Redesigning a minibinder against a Paenibacillus VOC family protein

The target is a VOC family protein from Paenibacillus.

Target sequence: MGEGTFRVVRQHFAFQVTLEDLKQSVTYLKAKGIETSNFLDDEKEQLYVFGWMPAVSVYFRDPDGHSLEFLAVLPDLPRPELGMVPWKEWELIHGRT

Starting minibinder: PPRRLIVNLAWLDDGDIKSEIDEIPVDPDFDPDDLHRLRIPVPDEVSPDDEVKARVALVEDGTILRPISVDVEVDDNGNAVVEDWSLIQ

This is the structural model for those sequences.
């Protein structure tokens, strides 16, 4: 009985892209009417940097509801002490406002 | 230098971004293309109503090999459970 139980699990697919392509992809997806989101799914218009990588990610869904992600490595040394921060804050810290 | 998984848990605490990083060593024969299941203790300061997100990556000698990010479920014992995932290239 319990062995026949199943659970539908949405799949996640992540693609590493260049930083330039990530920037262009956000504009392109929005122009195609595809909503984008961030790591926290907090409905803010910002993306987050994982300081230990460091990398920035953007998320969206395919027509089947699978989670898709573009991830770009940033051109900076890792800063794990910063944890996860908004991308604008990362850029301010690195003098790229 | 052995491979390890870095797990970054993140959540909002009353609007503040919180982040915790943990490292989990993996066996030398760890296959990043298999489906995996992780159980990561959630910090005690996380309330039951918080949503926790996880970023997982395979790292070797400071180089990030394969990252993924997933939504997690918190089980009855307060562990974040990540399953049915494969690392990306």
């Amino acid at each position: 009985m319990g062995e026949g139980t199943f659970r539908v699990v949405r799949q996640h697919f992540a693609f590493q892209v260049t930083l330039e392509d990530l920037k262009q992809s956000v504009t392109y997806l929005k122009a195609k009417g595809i909503e984008t989101s961030n790591f926290l799914d907090d409905e803010k218009e910002q993306l987050y940097v994982f300081g230990w990588m460091p990398a920035v990610s953007v998320y969206f869904r395919d027509p089947d509801g699978h989670s898709l992600e573009f991830l770009a490595v940033l051109p900076d040394l890792p800063r794990p002490e910063l944890g996860m921060v908004p991308w604008k804050e990362w850029e301010l810290i690195h003098g790229r406002t | 230098p052995p491979r390890r998984l870095i797990v970054n848990l993140a959540w909002l605490d009353d609007g503040d971004i919180k982040s915790e990083i943990d490292e989990i060593p993996v066996d030398p024969d760890f296959d990043p293309d298999d489906l995996h299941r992780l159980r990561i203790p959630v910090p005690d300061e996380v309330s039951p109503d918080d949503e926790v997100k996880a970023r997982v990556a395979l790292v070797e000698d400071g180089t990030i090999l394969r990252p993924i990010s997933v939504d997690v479920e918190v089980d009855d014992n307060g562990n974040a459970v990540v399953e049915d995932w494969s690392l990306i290239q």

All structures and binding effects described here are predicted by computation, and none has been measured.

The first candidate changes the binder's Asp84 to leucine, and predicted binding is essentially unchanged. Neither side chain holds a lasting contact with the target from this spot on the fifth strand, which probably explains why trading a charge for a hydrocarbon matters so little. The binder's Ser69 loses contact with target Tyr59 at no evident cost. The starting design remains the parent, the design on which each change is made and against which it is judged.

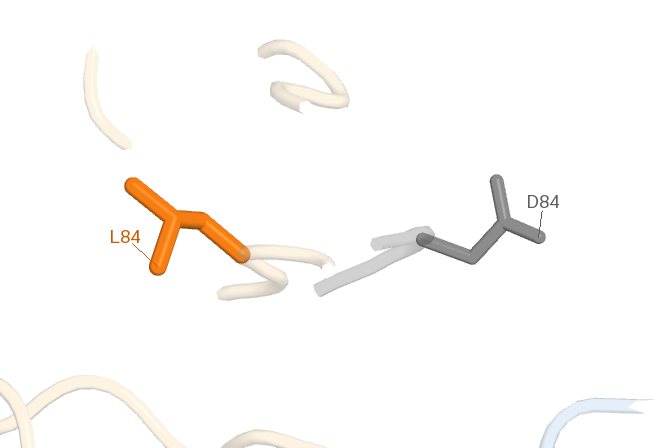
Asp84Leu, with the old binder laid onto the new pose and no target residue near enough to draw; close-ups show the old side chain in gray, the new one in orange and target residues in blue. In every panel, a dashed line is a polar contact in that particular model; only those that persist from model to model count as bonds in the text.

The Asn8Met candidate is predicted to bind far better than the parent. Asn8, on the first strand, touches only target Trp52, to which it hydrogen bonds. Methionine gives up that bond but lies against the target's Phe39, Phe50, Trp52 and Met84. A long, flexible, nonpolar side chain plausibly suits this largely aromatic patch better than a short amide does. Elsewhere, the binder's Ile88 gains target Phe15 and Gln16, its Ser69 gains a hydrogen bond to His12 while leaving Tyr59, and its Pro67 leaves Leu71. This candidate becomes the parent.

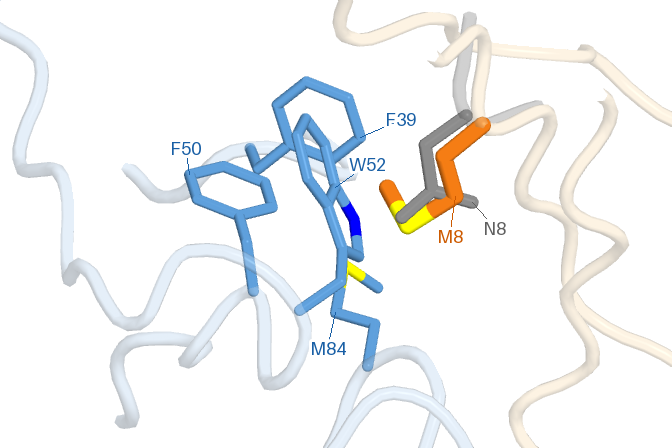
Asn8Met with target Phe39, Phe50, Trp52 and Met84.

Next comes Gln89Glu, which helps predicted binding. At the binder's C-terminus, both residues form a backbone-to-backbone hydrogen bond with target Ala14, and glutamate loses the contact that glutamine makes with Phe15. These contacts do not explain the gain. The change is carried forward, so the parent now has Met8 and Glu89.

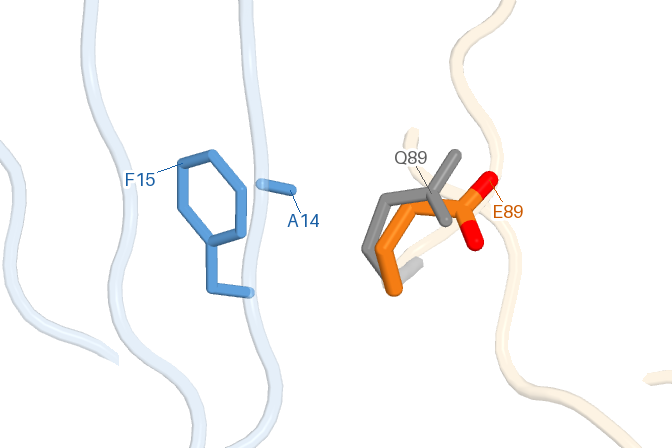
Gln89Glu with target Ala14 and Phe15.

Relative to this parent, Ile17Pro gives an equivalent binder in the prediction. Ile17, on the second strand, rests against target Tyr48, Met84 and Pro86, and proline keeps Tyr48 and Pro86. Nearby, the binder's Gly15 backbone gains a hydrogen bond to target Lys44, and its Ser19 gains one to the Met84 backbone. These may offset the lost packing. The change is not kept.

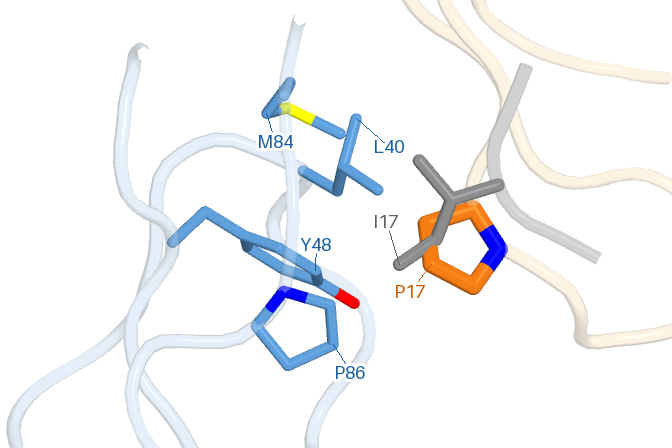
Ile17Pro with target Leu40, Tyr48, Met84 and Pro86.

After Ser86Leu, predicted binding is greatly reduced. The binder's Ser86, on the fifth strand, hydrogen bonds to the backbone of target His12. Leucine has no hydroxyl and instead leans on Gln11 and His12. Although the binder's Pro67 regains target Leu71, its Ile88 loses that residue and its Glu89 loses the backbone bond to Ala14. The cost may therefore come from unsettling the binder's whole tail.

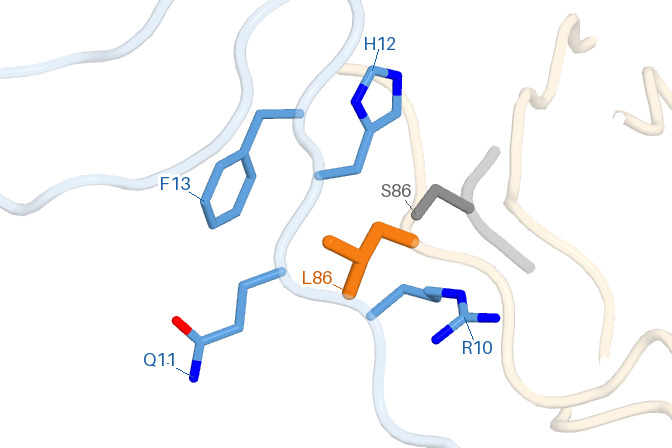
Ser86Leu with target Arg10, Gln11, His12 and Phe13.

The Ala10His candidate is predicted to bind far worse than the parent. Ala10 sits on the first strand beside Met8 and touches target Met84. With histidine, the complex cannot be modelled reliably, so there are no new contacts to interpret. One possibility is that a polar ring does not fit where a methyl group meets this nonpolar surface.

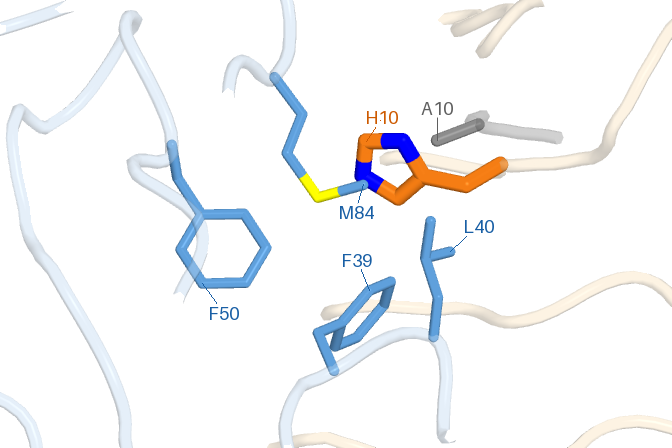
Ala10His with target Phe39, Leu40, Phe50 and Met84.

Arg55Ala hurts predicted binding. From the third strand, Arg55 lies along target Phe39, Phe50 and Trp52, hydrogen bonds to Tyr59 and forms a salt bridge with Glu69. Alanine still touches the aromatic residues but makes neither polar interaction, which suggests that arginine's charged tip contributes. The binder's Ile17 also loses target Met84 and its Ile88 loses Leu71, so the penalty may not be entirely local.

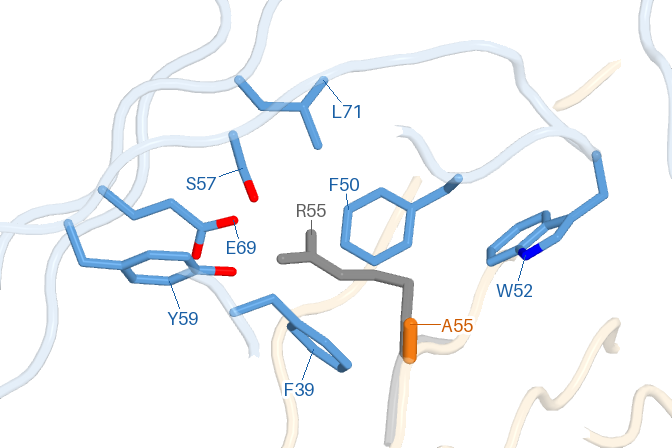
Arg55Ala with target Phe39, Phe50, Trp52, Ser57, Tyr59, Glu69 and Leu71.

Relative to the parent, Met8Lys gives a much poorer predicted binder. Lysine keeps target Trp52 and picks up Gly83, but leaves Phe39, Phe50 and Met84. The binder's Ala10 and Ile17 also lose Met84 and its Ile21 loses Trp52, while Ile17 gains Leu40. Lysine is long and flexible like methionine, but its charge is costly to bury, which probably keeps it out of the nonpolar patch.

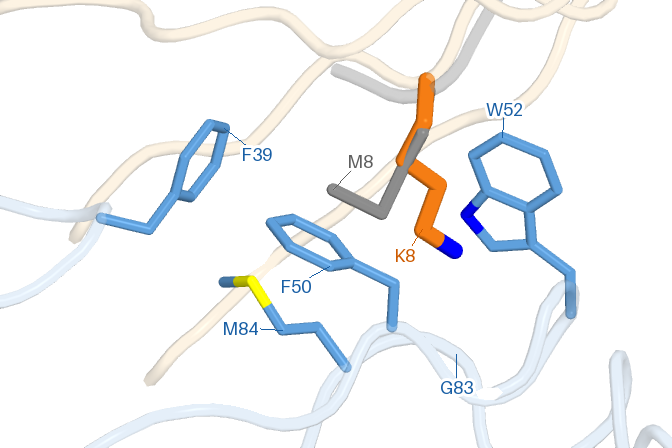
Met8Lys with target Phe39, Phe50, Trp52, Gly83 and Met84.

After Met8Phe, predicted binding is about the same. The ring retains methionine's contacts with target Phe50, Trp52 and Met84, and trades Phe39 for Gly83. The binder's Ala10 loses Met84 and its Ile17 gains Leu40. A different large nonpolar side chain can apparently do the same job here. The parent keeps Met8.

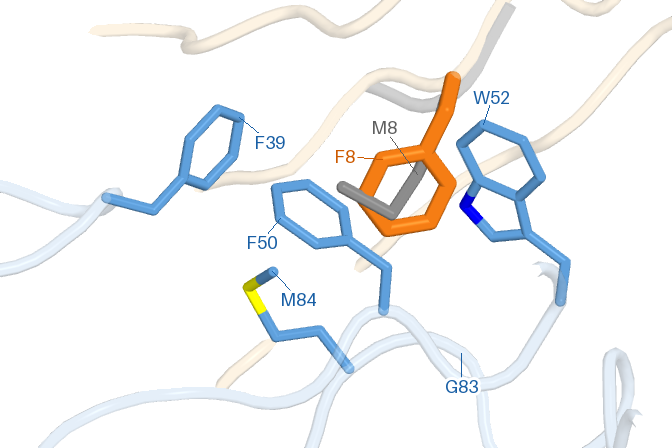
Met8Phe with target Phe39, Phe50, Trp52, Gly83 and Met84.

The Ser86Pro candidate is predicted to bind far worse than the parent. Proline only grazes target His12, with no replacement for serine's hydrogen bond. The binder's Ser69 also loses its bond to His12, and its Ile88 leaves Gln16 and Leu71. New contacts from binder Arg55 to target Met53 and from Pro67 to Leu71 do not compensate. Proline is a poor fit for most strands, and the tail again appears to be displaced.

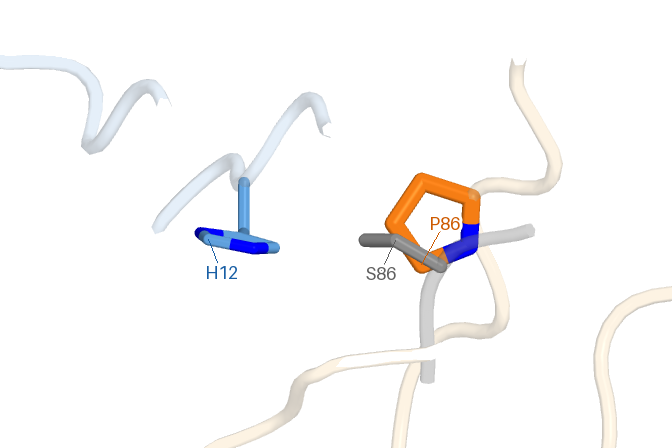
Ser86Pro with target His12.

Ser86Tyr looks neutral for predicted binding. Tyrosine also lacks serine's bond to the target backbone, but it rests against His12, and the binder's Ile88 and Glu89 keep their contacts. Elsewhere, binder Pro67 gains target Leu71 and Ile64 loses Trp52. The hydrogen bond is thus replaceable, perhaps because an aromatic ring against His12 holds the tail in another way. Serine stays in the parent.

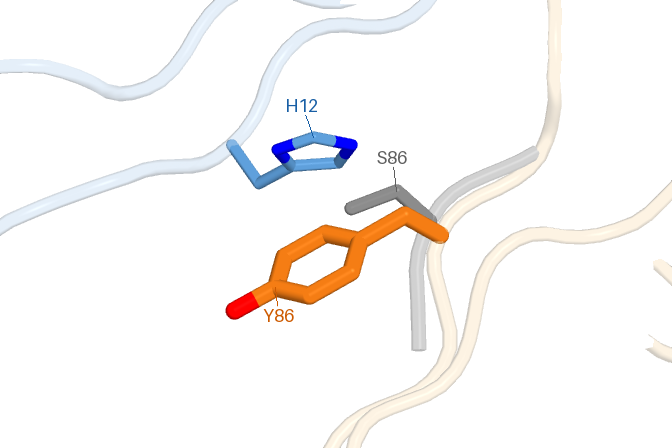
Ser86Tyr with target His12.

Relative to the parent, Met8Ile gives a much poorer predicted binder. Like lysine, isoleucine touches only target Trp52 and Gly83, leaving Phe39, Phe50 and Met84, while the binder's Ile17 gains Leu40. Being nonpolar is evidently not enough. This shorter side chain, branched next to the backbone, probably cannot reach Phe50 and Met84 as methionine and phenylalanine do.

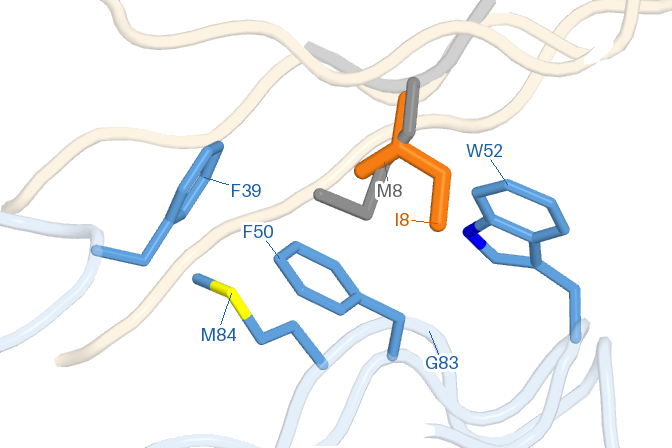
Met8Ile with target Phe39, Phe50, Trp52, Gly83 and Met84.

After Glu89Val, predicted binding is essentially unchanged. Valine keeps the backbone hydrogen bond to target Ala14, adds another to Gln16 and touches Phe15. The extra contacts bring no net gain, and removing the side-chain charge brings no net loss. The parent retains Glu89.

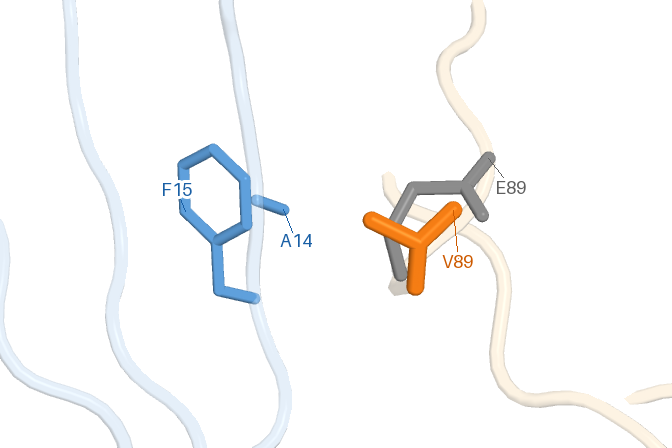
Glu89Val with target Ala14 and Phe15.

The Ile6Val candidate is predicted to bind about as well as the parent. Both residues lie against target Trp52 from the first strand, so the extra carbon of isoleucine seems to add little. The change is not adopted.

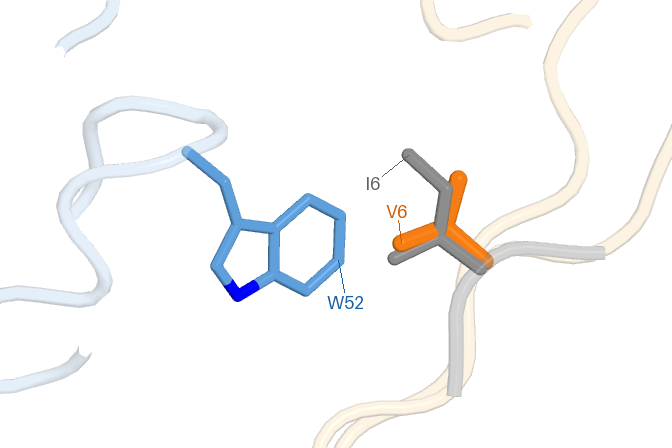
Ile6Val with target Trp52.

Glu89Asp looks neutral for predicted binding and is not kept. The shorter acid makes the same backbone hydrogen bond to target Ala14. Because that bond involves only main-chain atoms, it need not depend on side-chain length.

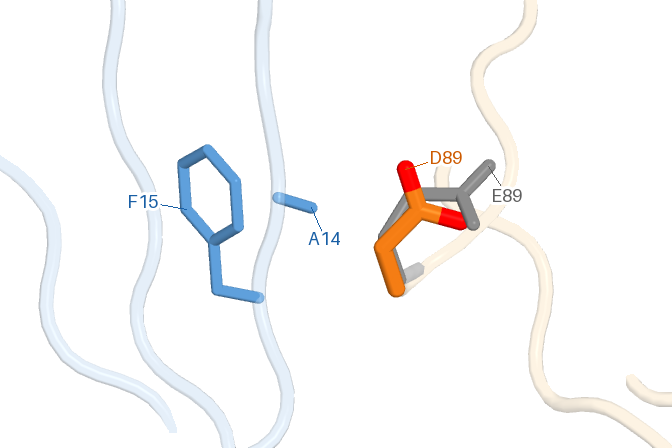
Glu89Asp with target Ala14 and Phe15.

Relative to the parent, Glu89Leu gives an equivalent predicted binder and is not kept either. Like valine, leucine bonds through its backbone to target Ala14 and Gln16 and touches Phe15. Since acidic and nonpolar residues fare alike here, negative charge alone cannot account for the earlier gain over glutamine.

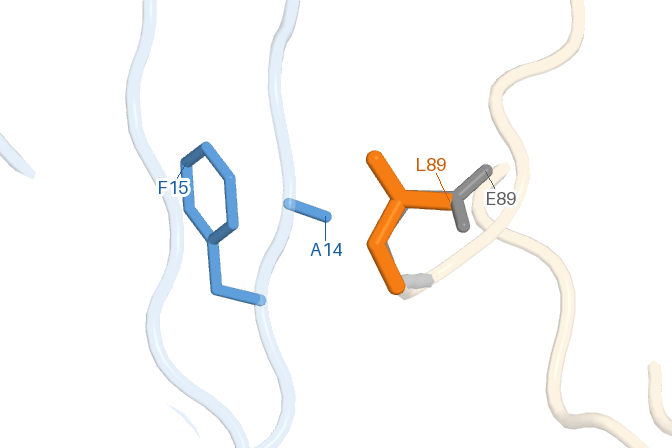
Glu89Leu with target Ala14 and Phe15.

After Ile6Arg, predicted binding is about the same. Arginine lies against target Trp52 as isoleucine does, presumably using its hydrocarbon stem while its charge stays in water. This position seems much less demanding than position 8 on the same strand. Ile6 stays in the parent.

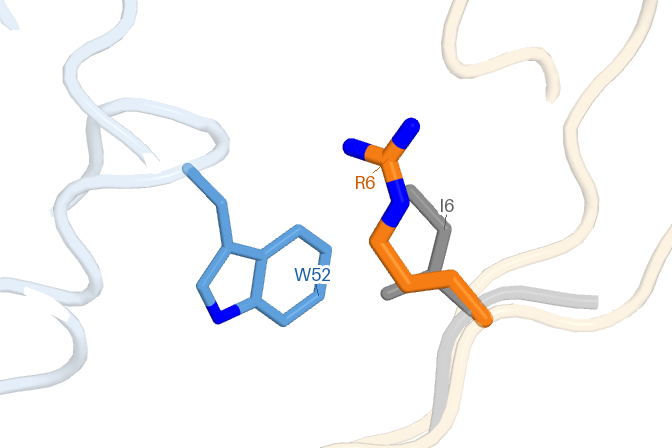
Ile6Arg with target Trp52.

The Ser86Ala candidate is predicted to bind far worse than the parent. Removing just the hydroxyl eliminates the bond to the target's His12 backbone and leaves no lasting contact. The binder's Ser69 now rests against His12, but its Ile88 loses Gln16 and Leu71 and its Glu89 loses the bond to Ala14. Alanine is too small for crowding to be a likely cause. Alanine, leucine and proline all cost Ile88 its contact with Leu71, whereas serine and tyrosine preserve it, suggesting that this position keeps the tail seated.

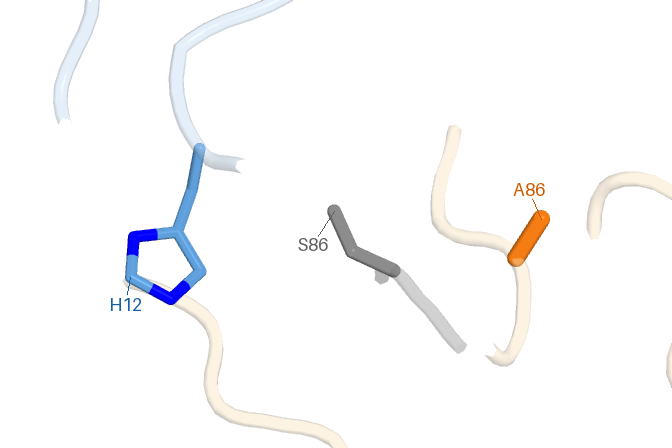
Ser86Ala with target His12.

Leu87His greatly hurts predicted binding. On the fifth strand, both leucine and histidine only brush target Ala14, and the binder's Glu89 gains a contact with Phe15. The interface contacts do not explain the loss. Leucine may support the binder's own fold, though that is conjecture.

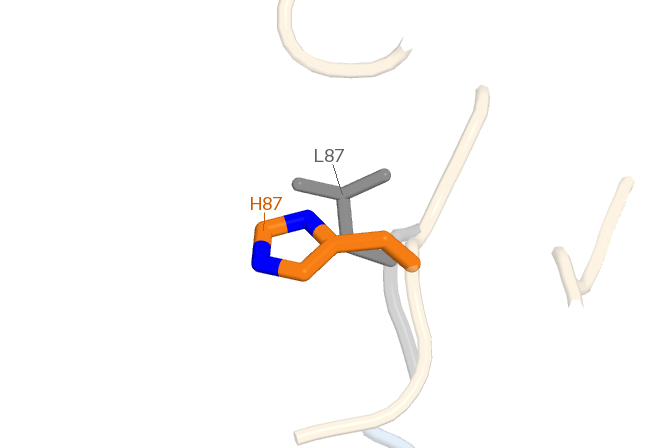
Leu87His, with no target residue near enough to draw.

The best design overall carries Asn8Met and Gln89Glu. It is predicted to bind far better than the starting design, and its interface is modelled with confidence.

Final minibinder: PPRRLIVMLAWLDDGDIKSEIDEIPVDPDFDPDDLHRLRIPVPDEVSPDDEVKARVALVEDGTILRPISVDVEVDDNGNAVVEDWSLIE

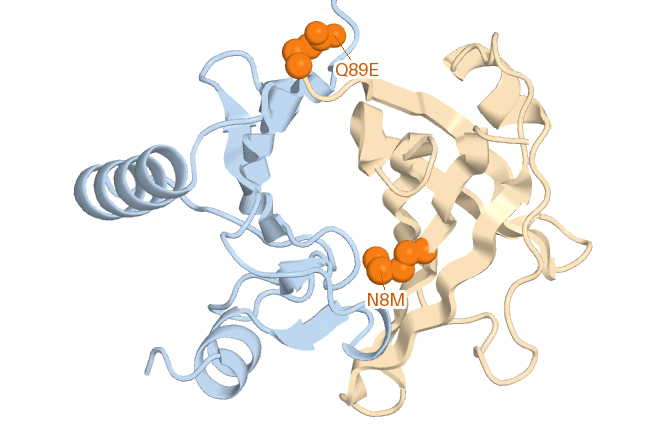
The final complex, with the target in pale blue, the binder in pale orange and the side chains that differ from the start as orange spheres.

Against this target, the predictions favor filling the nonpolar patch formed by its Phe39, Phe50, Trp52 and Met84. Binder position 8 does best with a large nonpolar side chain with reach, either methionine or phenylalanine, while asparagine, lysine and isoleucine fare much worse. Alanine is strongly preferred to histidine at position 10. Arginine is favored over alanine at 55, where it lies along the aromatic residues and reaches target Tyr59 and Glu69. Around the patch, position 6 accepts isoleucine, valine or arginine, and position 17 accepts isoleucine or proline. The binder's Leu12, Ile21, Lys53, Ala57, Ile64, Pro67 and Ser69 also touch the target, but their preferences are untested.

The predictions also favor keeping the binder's tail against the target strand that carries His12, Ala14, Phe15 and Gln16, with binder Ile88 reaching target Leu71. Position 86 is best served by serine bonding to the His12 backbone or tyrosine resting against that residue, and alanine, leucine and proline are to be avoided. Leucine is strongly preferred to histidine at 87, despite its scant contact. Position 89 bonds to target Ala14 through its backbone and does about equally well with glutamate, aspartate, valine or leucine, with glutamine the less favored choice.